# Fitting a helical minibinder to the molybdopterin synthase sulfur carrier subunit

How do two helices grip a surface that is partly oily and partly charged? The site on this target, the molybdopterin synthase sulfur carrier subunit from Pseudomonadota, combines aromatic and small nonpolar side chains on its strands, charged residues nearby, and a proline-containing tail. A binder has to cover the nonpolar parts without leaving polar groups short of partners.

Target sequence: MATIHYFASVREKLGLSSEQLELPSKVDTVSALVDMLIEQHDKQDGNWEGVLKTSSVLVAVNQSIAKFSSPIKDTDDIAFFPPVTGG

Starting binder, 91 residues: SSEEEREEREILRLLRWTIAYLRFALNYLKEHNATAAEVRRIINILREFKREYYERARKINPELGDEFIDLEDRLYRLFEEAEERERRARQ

Predicted structure:
Amino acid sequence: MATIHYFASVREKLGLSSEQLELPSKVDTVSALVDMLIEQHDKQDGNWEGVLKTSSVLVAVNQSIAKFSSPIKDTDDIAFFPPVTGG
Amino acid sequence: SSEEEREEREILRLLRWTIAYLRFALNYLKEHNATAAEVRRIINILREFKREYYERARKINPELGDEFIDLEDRLYRLFEEAEERERRARQ
């Protein structure tokens, strides 16, 4: 299972500090993970899409800063942080 | 106990996450000549991390705690530099 952490304002906006998920084999990038998280959590309000799809939200994989295109595995430790700057 | 050991590993893992983020943020702010307000925002995020688990983490691993405090000091210095730059620009 992958472990996902949400820090600081990301945690506050999403209302969740962490979760564990089994990742299907097709979910093999951060971008695919984000789409999965949005689908699982956003019923009708779009809050998760708004928070995670901003271009400045930072992601890290196994304590290294990563990109949305970065590969991931079902055993990875993943974190989302607020943007460094607004622009 | 083994439960206590697991909790300690988790606290250290969380601190390592925040250190990775703060290191990236510090370098980014320096390279982009960030405003005092932008640096202050990151300092506020660091303070939140500090309140949550720094005190527990530093007791378990003092060296990791020192690394966190070094980042805090460097961010405050960057903030002071940005304030001075902006003050002079208003002259």

Every structure and effect described here is computed, not measured. All swaps are in the binder, and each variant is compared with the template, the best design up to that point.

## Ala25Leu, Glu38Ser and Glu52Gln

Problem: What happens when Ala25Leu in the first helix joins Glu38Ser and Glu52Gln in the second?

Solution: Predicted affinity falls sharply. In the template, Ala25 lies against target Val84, Glu38 meets target Thr85, and Glu52 forms a salt bridge with target Arg11. Crowding by leucine or the missing charge could be responsible, but the variant cannot be placed reliably on the target, so its contacts are unknown.

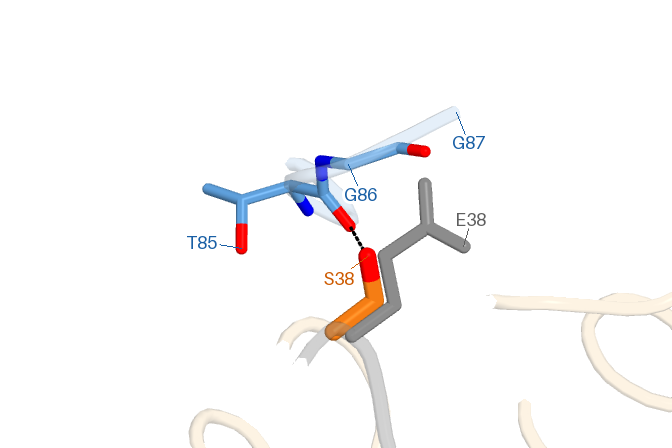
Glu38Ser near target Thr85, Gly86 and Gly87, with the old side chain gray, the new one orange and target residues blue. These views use one predicted model apiece and draw its polar contacts as dashes; some don't hold up in repeat predictions, and the text doesn't count them.

## Glu52Tyr

Problem: Can an aromatic ring stand in for an acid, as in Glu52Tyr?

Solution: The swap is predicted to be damaging. Tyrosine gives up the salt bridge to target Arg11 and finds no lasting partner, while binder Phe49 loses target Phe7 and Phe81. The charge pair may help hold the second helix in place.

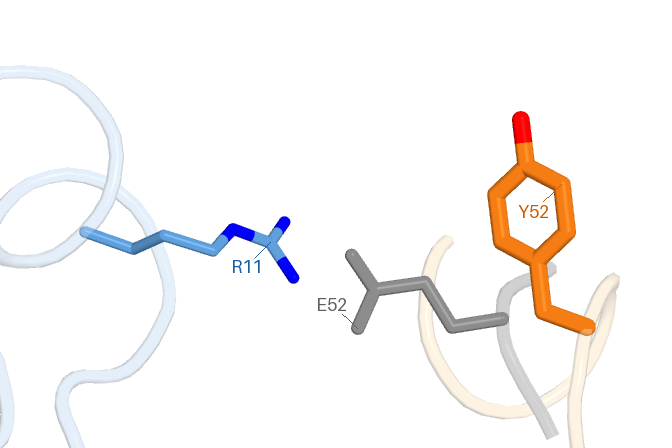
Glu52Tyr beside target Arg11.

## Glu38Arg, Arg41Phe and Glu52Asp

Problem: How does the second helix respond to Glu38Arg, Arg41Phe and Glu52Asp?

Solution: This variant comes out behind in the prediction. Arg41 hydrogen-bonds to the backbone of target Pro83 and Val84, which phenylalanine's ring cannot do. Arg38 only grazes the tail, and Asp52, though still acidic, may be too short to hold target Arg11. Any of the three could contribute.

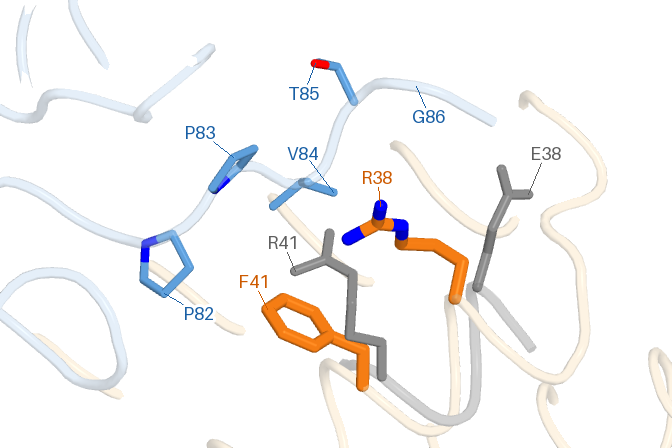
Arg41Phe and Glu38Arg along target residues Pro82 to Gly86.

## Tyr28Glu

Problem: What does Tyr28Glu do in the first helix?

Solution: Predicted binding is essentially unchanged. Tyrosine covers target Val84 and Thr85, whereas glutamate reaches only Val84, so the extra contact seems to add little here. The template keeps its tyrosine.

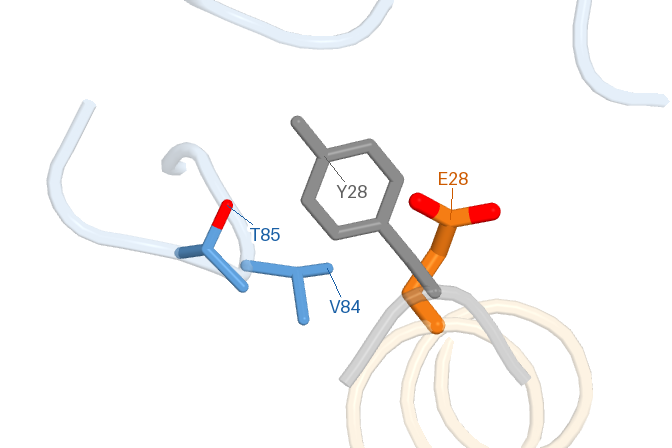
Tyr28Glu beside target Val84 and Thr85.

## Ile45Asn

Problem: Does a polar amide suit the second helix in Ile45Asn?

Solution: The result is a predicted loss. Asparagine keeps isoleucine's contact with target Pro82 and adds target Ala8, but these neighbours are nonpolar and probably suit an amide poorly. Binder Tyr21 also loses its hydrogen bond to the target's Pro82 backbone, and binder Phe49 parts from target Phe7 and Phe81.

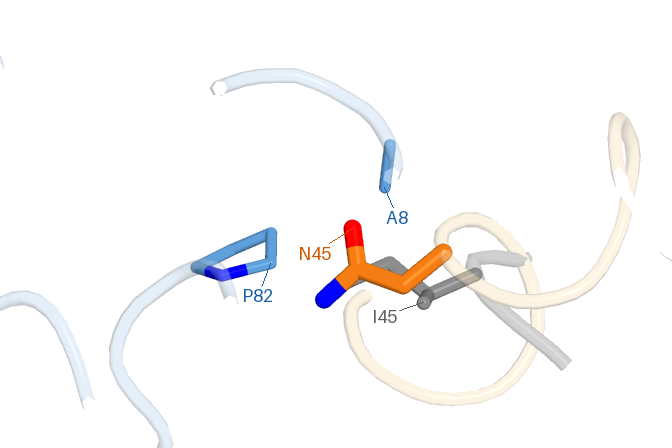
Ile45Asn with target Ala8 and Pro82.

## Phe49Trp

Problem: What follows from enlarging a ring on the second helix with Phe49Trp?

Solution: Predicted affinity falls. Phenylalanine sits against target Phe7, Ala8 and Phe81. Tryptophan retains both aromatic neighbours but loses Ala8, and binder Trp17 loses target Val61. The larger ring probably fits this patch less snugly.

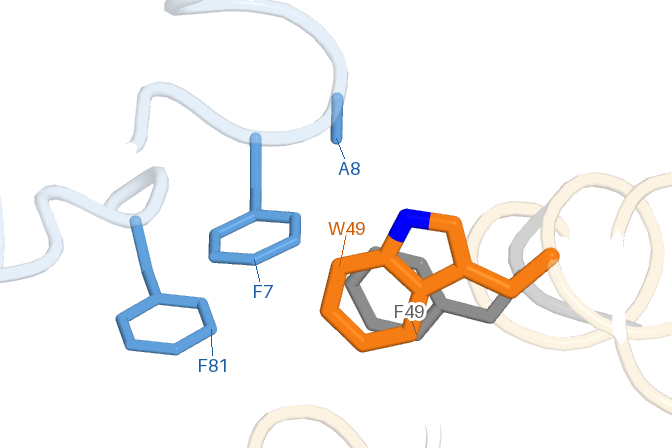
Phe49Trp with target Phe7, Ala8 and Phe81.

## Phe24His

Problem: How does a smaller, more polar ring fare in the first helix, with Phe24His?

Solution: Predicted binding is greatly improved, and this variant becomes the template. Histidine keeps phenylalanine's contacts with target Leu58 and Ile65 but lets go of Val84. On the other helix, binder Tyr53 gains a hydrogen bond to target Arg11. The binder may settle differently, though these contacts do not fully explain so large an effect.

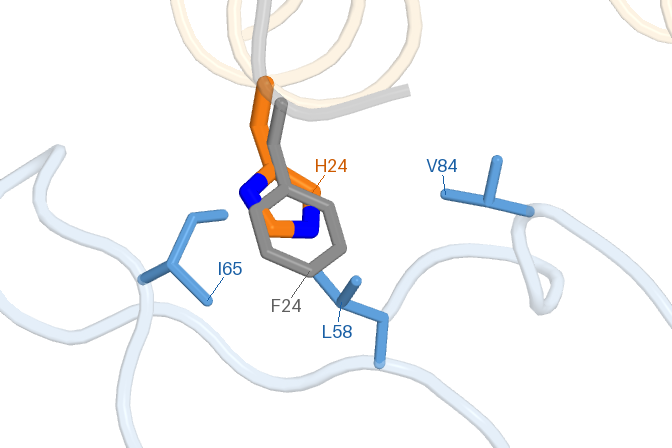
Phe24His with target Leu58, Ile65 and Val84.

## Glu38Asp, Arg41Lys and Glu48Lys

Problem: What comes of Glu38Asp and Arg41Lys, which preserve charge, together with Glu48Lys, which reverses it?

Solution: The combination is predicted to be severely damaging. Lys48 turns a like-charge encounter with target Glu12 into a salt bridge, and Asp38 adds target Gly86 to its Thr85 contact. However, Lys41 loses arginine's hydrogen bonds to the tail backbone, and binder Trp17 loses its bond to target Asp77. One new charge pair does not guarantee a better interface.

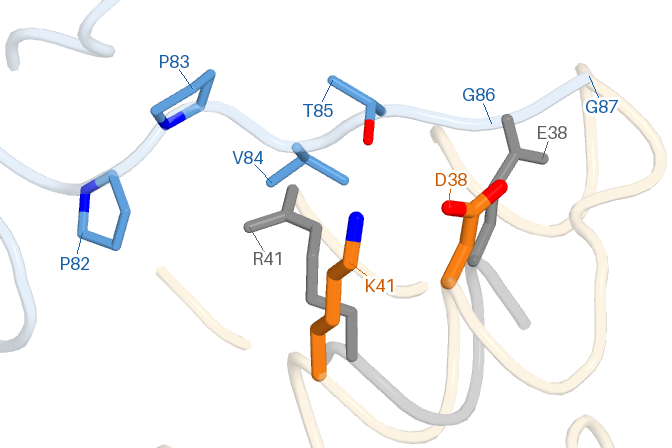
Arg41Lys and Glu38Asp along target residues Pro82 to Gly87.

## Leu14Met, Glu38Tyr and Phe49Leu

Problem: What is the effect of Leu14Met in the first helix with Glu38Tyr and Phe49Leu in the second?

Solution: The variant comes out far behind in the prediction. Met14 still meets target Phe7, and Tyr38 gains hydrogen bonds to the backbone of target Val84 and Thr85. But Leu49 merely brushes target Phe7, abandoning Ala8 and Phe81, and binder Arg41 loses its bond to target Pro83. The lost aromatic packing may outweigh the additions along the tail.

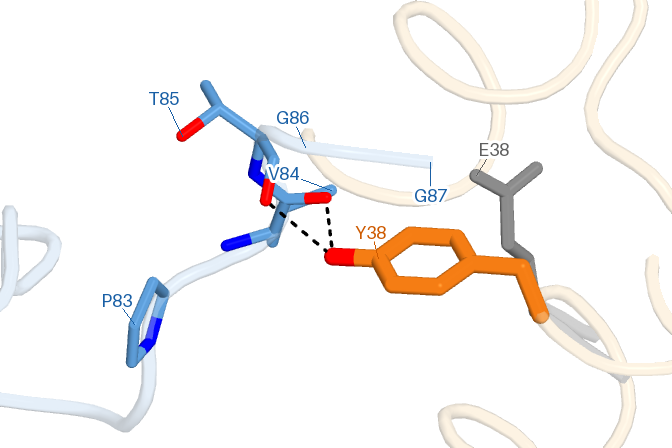
Glu38Tyr along target residues Pro83 to Gly87.

## Tyr28Glu with His24 present

Problem: What does Tyr28Glu do now that the template carries His24?

Solution: This time predicted binding is reduced, and the swap is set aside. Glutamate again keeps target Val84 and loses Thr85, while binder Tyr21 picks up Val84. The contacts do not explain the different outcome, which suggests that this position's effect depends on its surroundings.

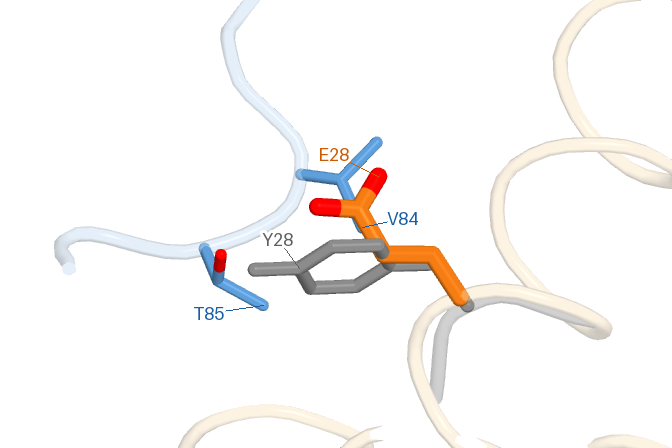
Tyr28Glu next to target Val84 and Thr85.

## Leu14Asn, Glu52Met and Tyr53Gln

Problem: How do Leu14Asn, Glu52Met and Tyr53Gln act together across the two helices?

Solution: They bring a large predicted loss. Met52 and Gln53 make no lasting target contact, so the salt bridge and hydrogen bond to target Arg11 both disappear, along with tyrosine's packing against target Phe7. Asn14 still touches that ring, but offers a polar group where leucine offered hydrocarbon. Their individual shares cannot be separated.

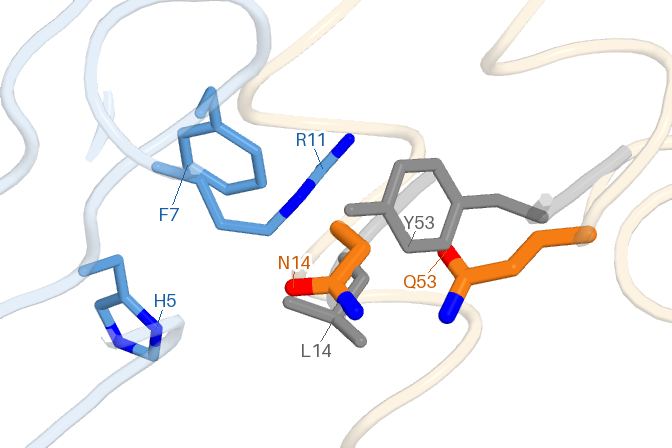
Leu14Asn and Tyr53Gln with target His5, Phe7 and Arg11.

## Glu3Arg, Trp17Phe and Tyr28Glu

Problem: What happens to the first helix with Glu3Arg, Trp17Phe and Tyr28Glu?

Solution: The set is predicted to be advantageous, and all three swaps enter the template. Phe17 keeps most of tryptophan's neighbours, including target Phe7, Ala60, Ala79 and Phe81, while giving up Val61, Ile78 and the hydrogen bond to Asp77. Binder Leu14 now reaches target His5, and binder Arg16 reaches target Gln63, so the smaller ring may let the helix sit closer.

Position 3 has no stable target contact before or after, and Glu28 again holds only target Val84. Since Tyr28Glu alone is unfavorable on the same template, the other swaps probably matter, but neither is tested alone.

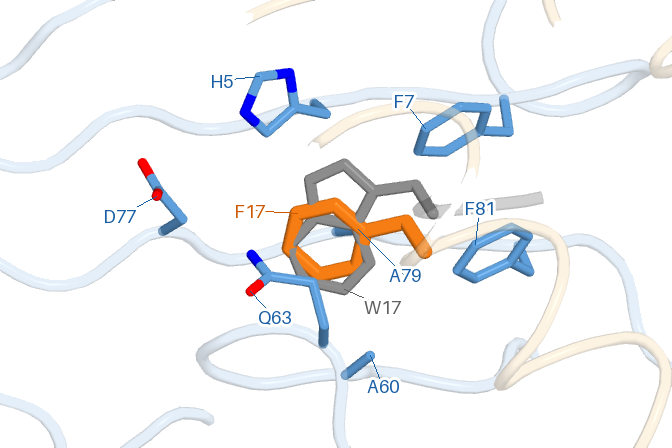
Trp17Phe among target His5, Phe7, Ala60, Gln63, Asp77, Ala79 and Phe81.

## Glu10Asp, Glu48Thr and Phe49Ile

Problem: What results from shortening side chains on both helices with Glu10Asp, Glu48Thr and Phe49Ile?

Solution: Predicted affinity falls steeply. None of the new residues holds the target. Glu10 only grazes target His5 to begin with, but in this template Glu48 touches target Ala8 and pairs with Arg11, and Phe49 covers target Phe7, Ala8 and Phe81. Removing these neighbouring anchors probably loosens the second helix.

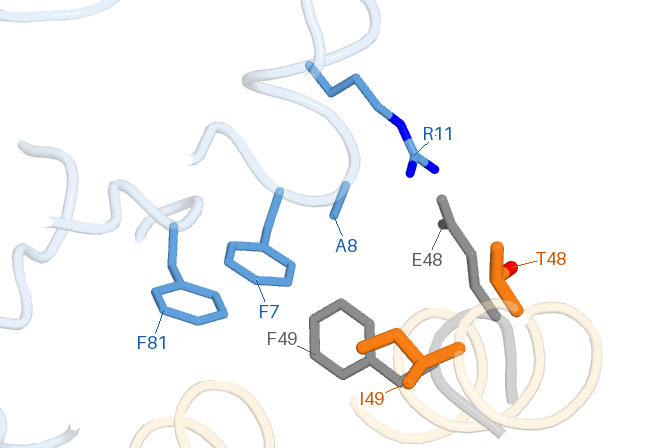
Phe49Ile and Glu48Thr with target Phe7, Ala8, Arg11 and Phe81.

## Glu10Ser, Ala20Phe and Tyr53Thr

Problem: How does Ala20Phe, which adds a ring to the first helix, combine with Glu10Ser and Tyr53Thr?

Solution: Predicted binding is greatly reduced. Where alanine hardly reaches target Gln63 and Ile65, Phe20 contacts both, plus Ala60, Ser64 and Phe81. Yet Ser10 leaves target His5, Thr53 loses target Phe7 and Arg11, and binder Arg16 and Thr18 lose their contacts. The added ring may displace its helix, or losing Tyr53 may dominate.

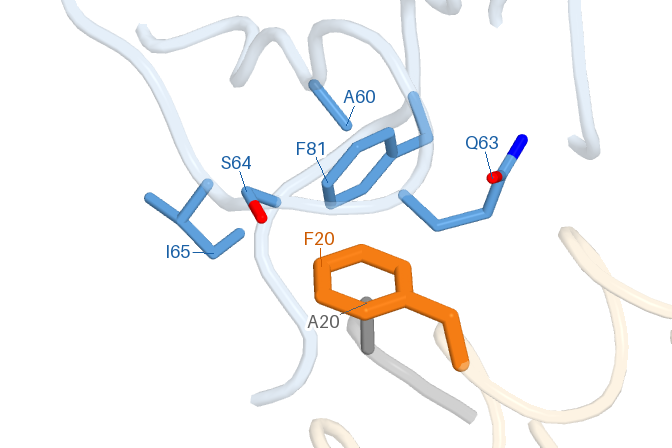
Ala20Phe with target Ala60, Gln63, Ser64, Ile65 and Phe81.

## Arg13Lys, Glu28Lys and Ile42Val

Problem: What do Arg13Lys and Glu28Lys in the first helix do alongside Ile42Val in the second?

Solution: The swaps are predicted to be tolerated, with no clear gain, so the template stands. Lys13 preserves the salt bridge to target Asp77 and adds target Gln63. Lys28 and Val42 retain only glancing contact with target Val84, and binder Arg41 loses its backbone hydrogen bonds. Either the effects offset each other or these tail contacts are dispensable here.

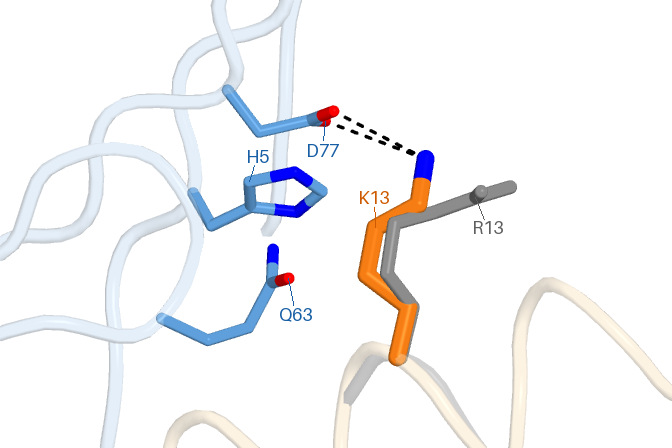
Arg13Lys with target His5, Gln63 and Asp77.

## Glu7Arg, Glu28Tyr and Arg47Leu

Problem: What happens when Glu28Tyr restores the starting residue, accompanied by Glu7Arg and Arg47Leu?

Solution: Predicted affinity stays about level, and the template is retained. Tyr28 regains target Thr85, which binder Glu38 also reaches, while binder Tyr21 loses target Val84. Binder positions 7 and 47 make no lasting contact in either form. More contact with Thr85 brings no evident benefit in this combination.

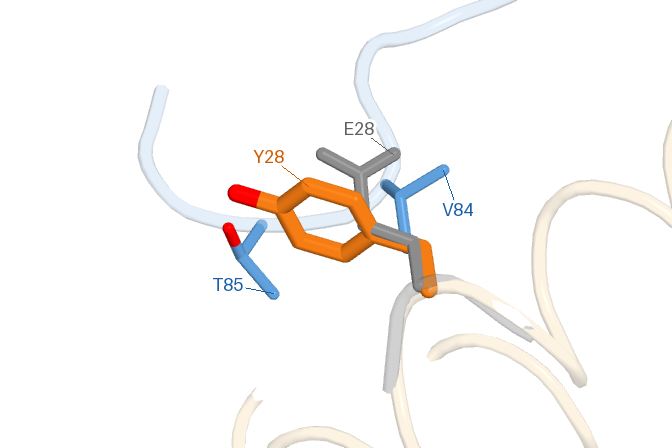
Glu28Tyr beside target Val84 and Thr85.

## What this target wants from a binder

The best design carries Glu3Arg, Trp17Phe, Phe24His and Tyr28Glu. It comes out far ahead of the start in the prediction, with a confidently modelled interface.

Final binder: SSREEREEREILRLLRFTIAYLRHALNELKEHNATAAEVRRIINILREFKREYYERARKINPELGDEFIDLEDRLYRLFEEAEERERRARQ

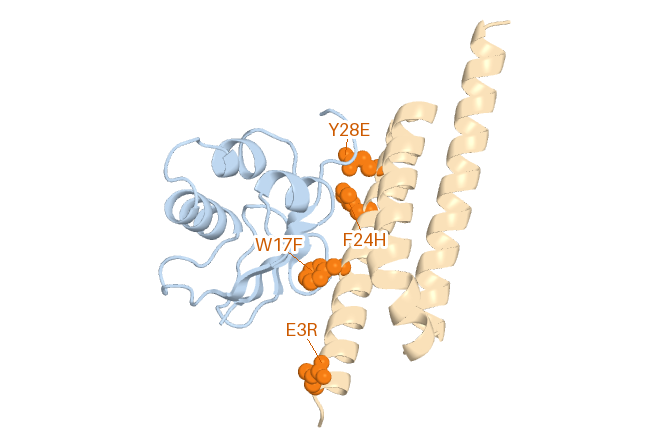
The whole final complex, with the target pale blue, the binder pale orange and side chains that differ from the start as orange spheres.

The predictions favor an aromatic core of binder Phe17, Tyr21 and Phe49 around target Phe81, with Phe17 and Phe49 also covering target Phe7. At binder position 49, phenylalanine beats tryptophan, and variants with leucine or isoleucine fare badly. Position 45 prefers nonpolar isoleucine to asparagine. At position 24, beside target Leu58 and Ile65, histidine over phenylalanine is the clearest single predicted gain.

Around that core, the favored designs pair a positive residue at binder position 13 with target Asp77, and surround target Arg11 with binder Glu48, Glu52 and Tyr53. Glu52 has the most direct support, since replacing it alone is unfavorable. Along the target's tail, binder Tyr21 and Arg41 supply backbone hydrogen bonds, although those of Arg41 are sometimes dispensable, and position 28 accepts different side chains depending on context.

The predictions argue against stripping target Arg11 of its partners, resizing binder Phe49, or adding contacts at the edges while giving up established packing around target Phe7 and Phe81.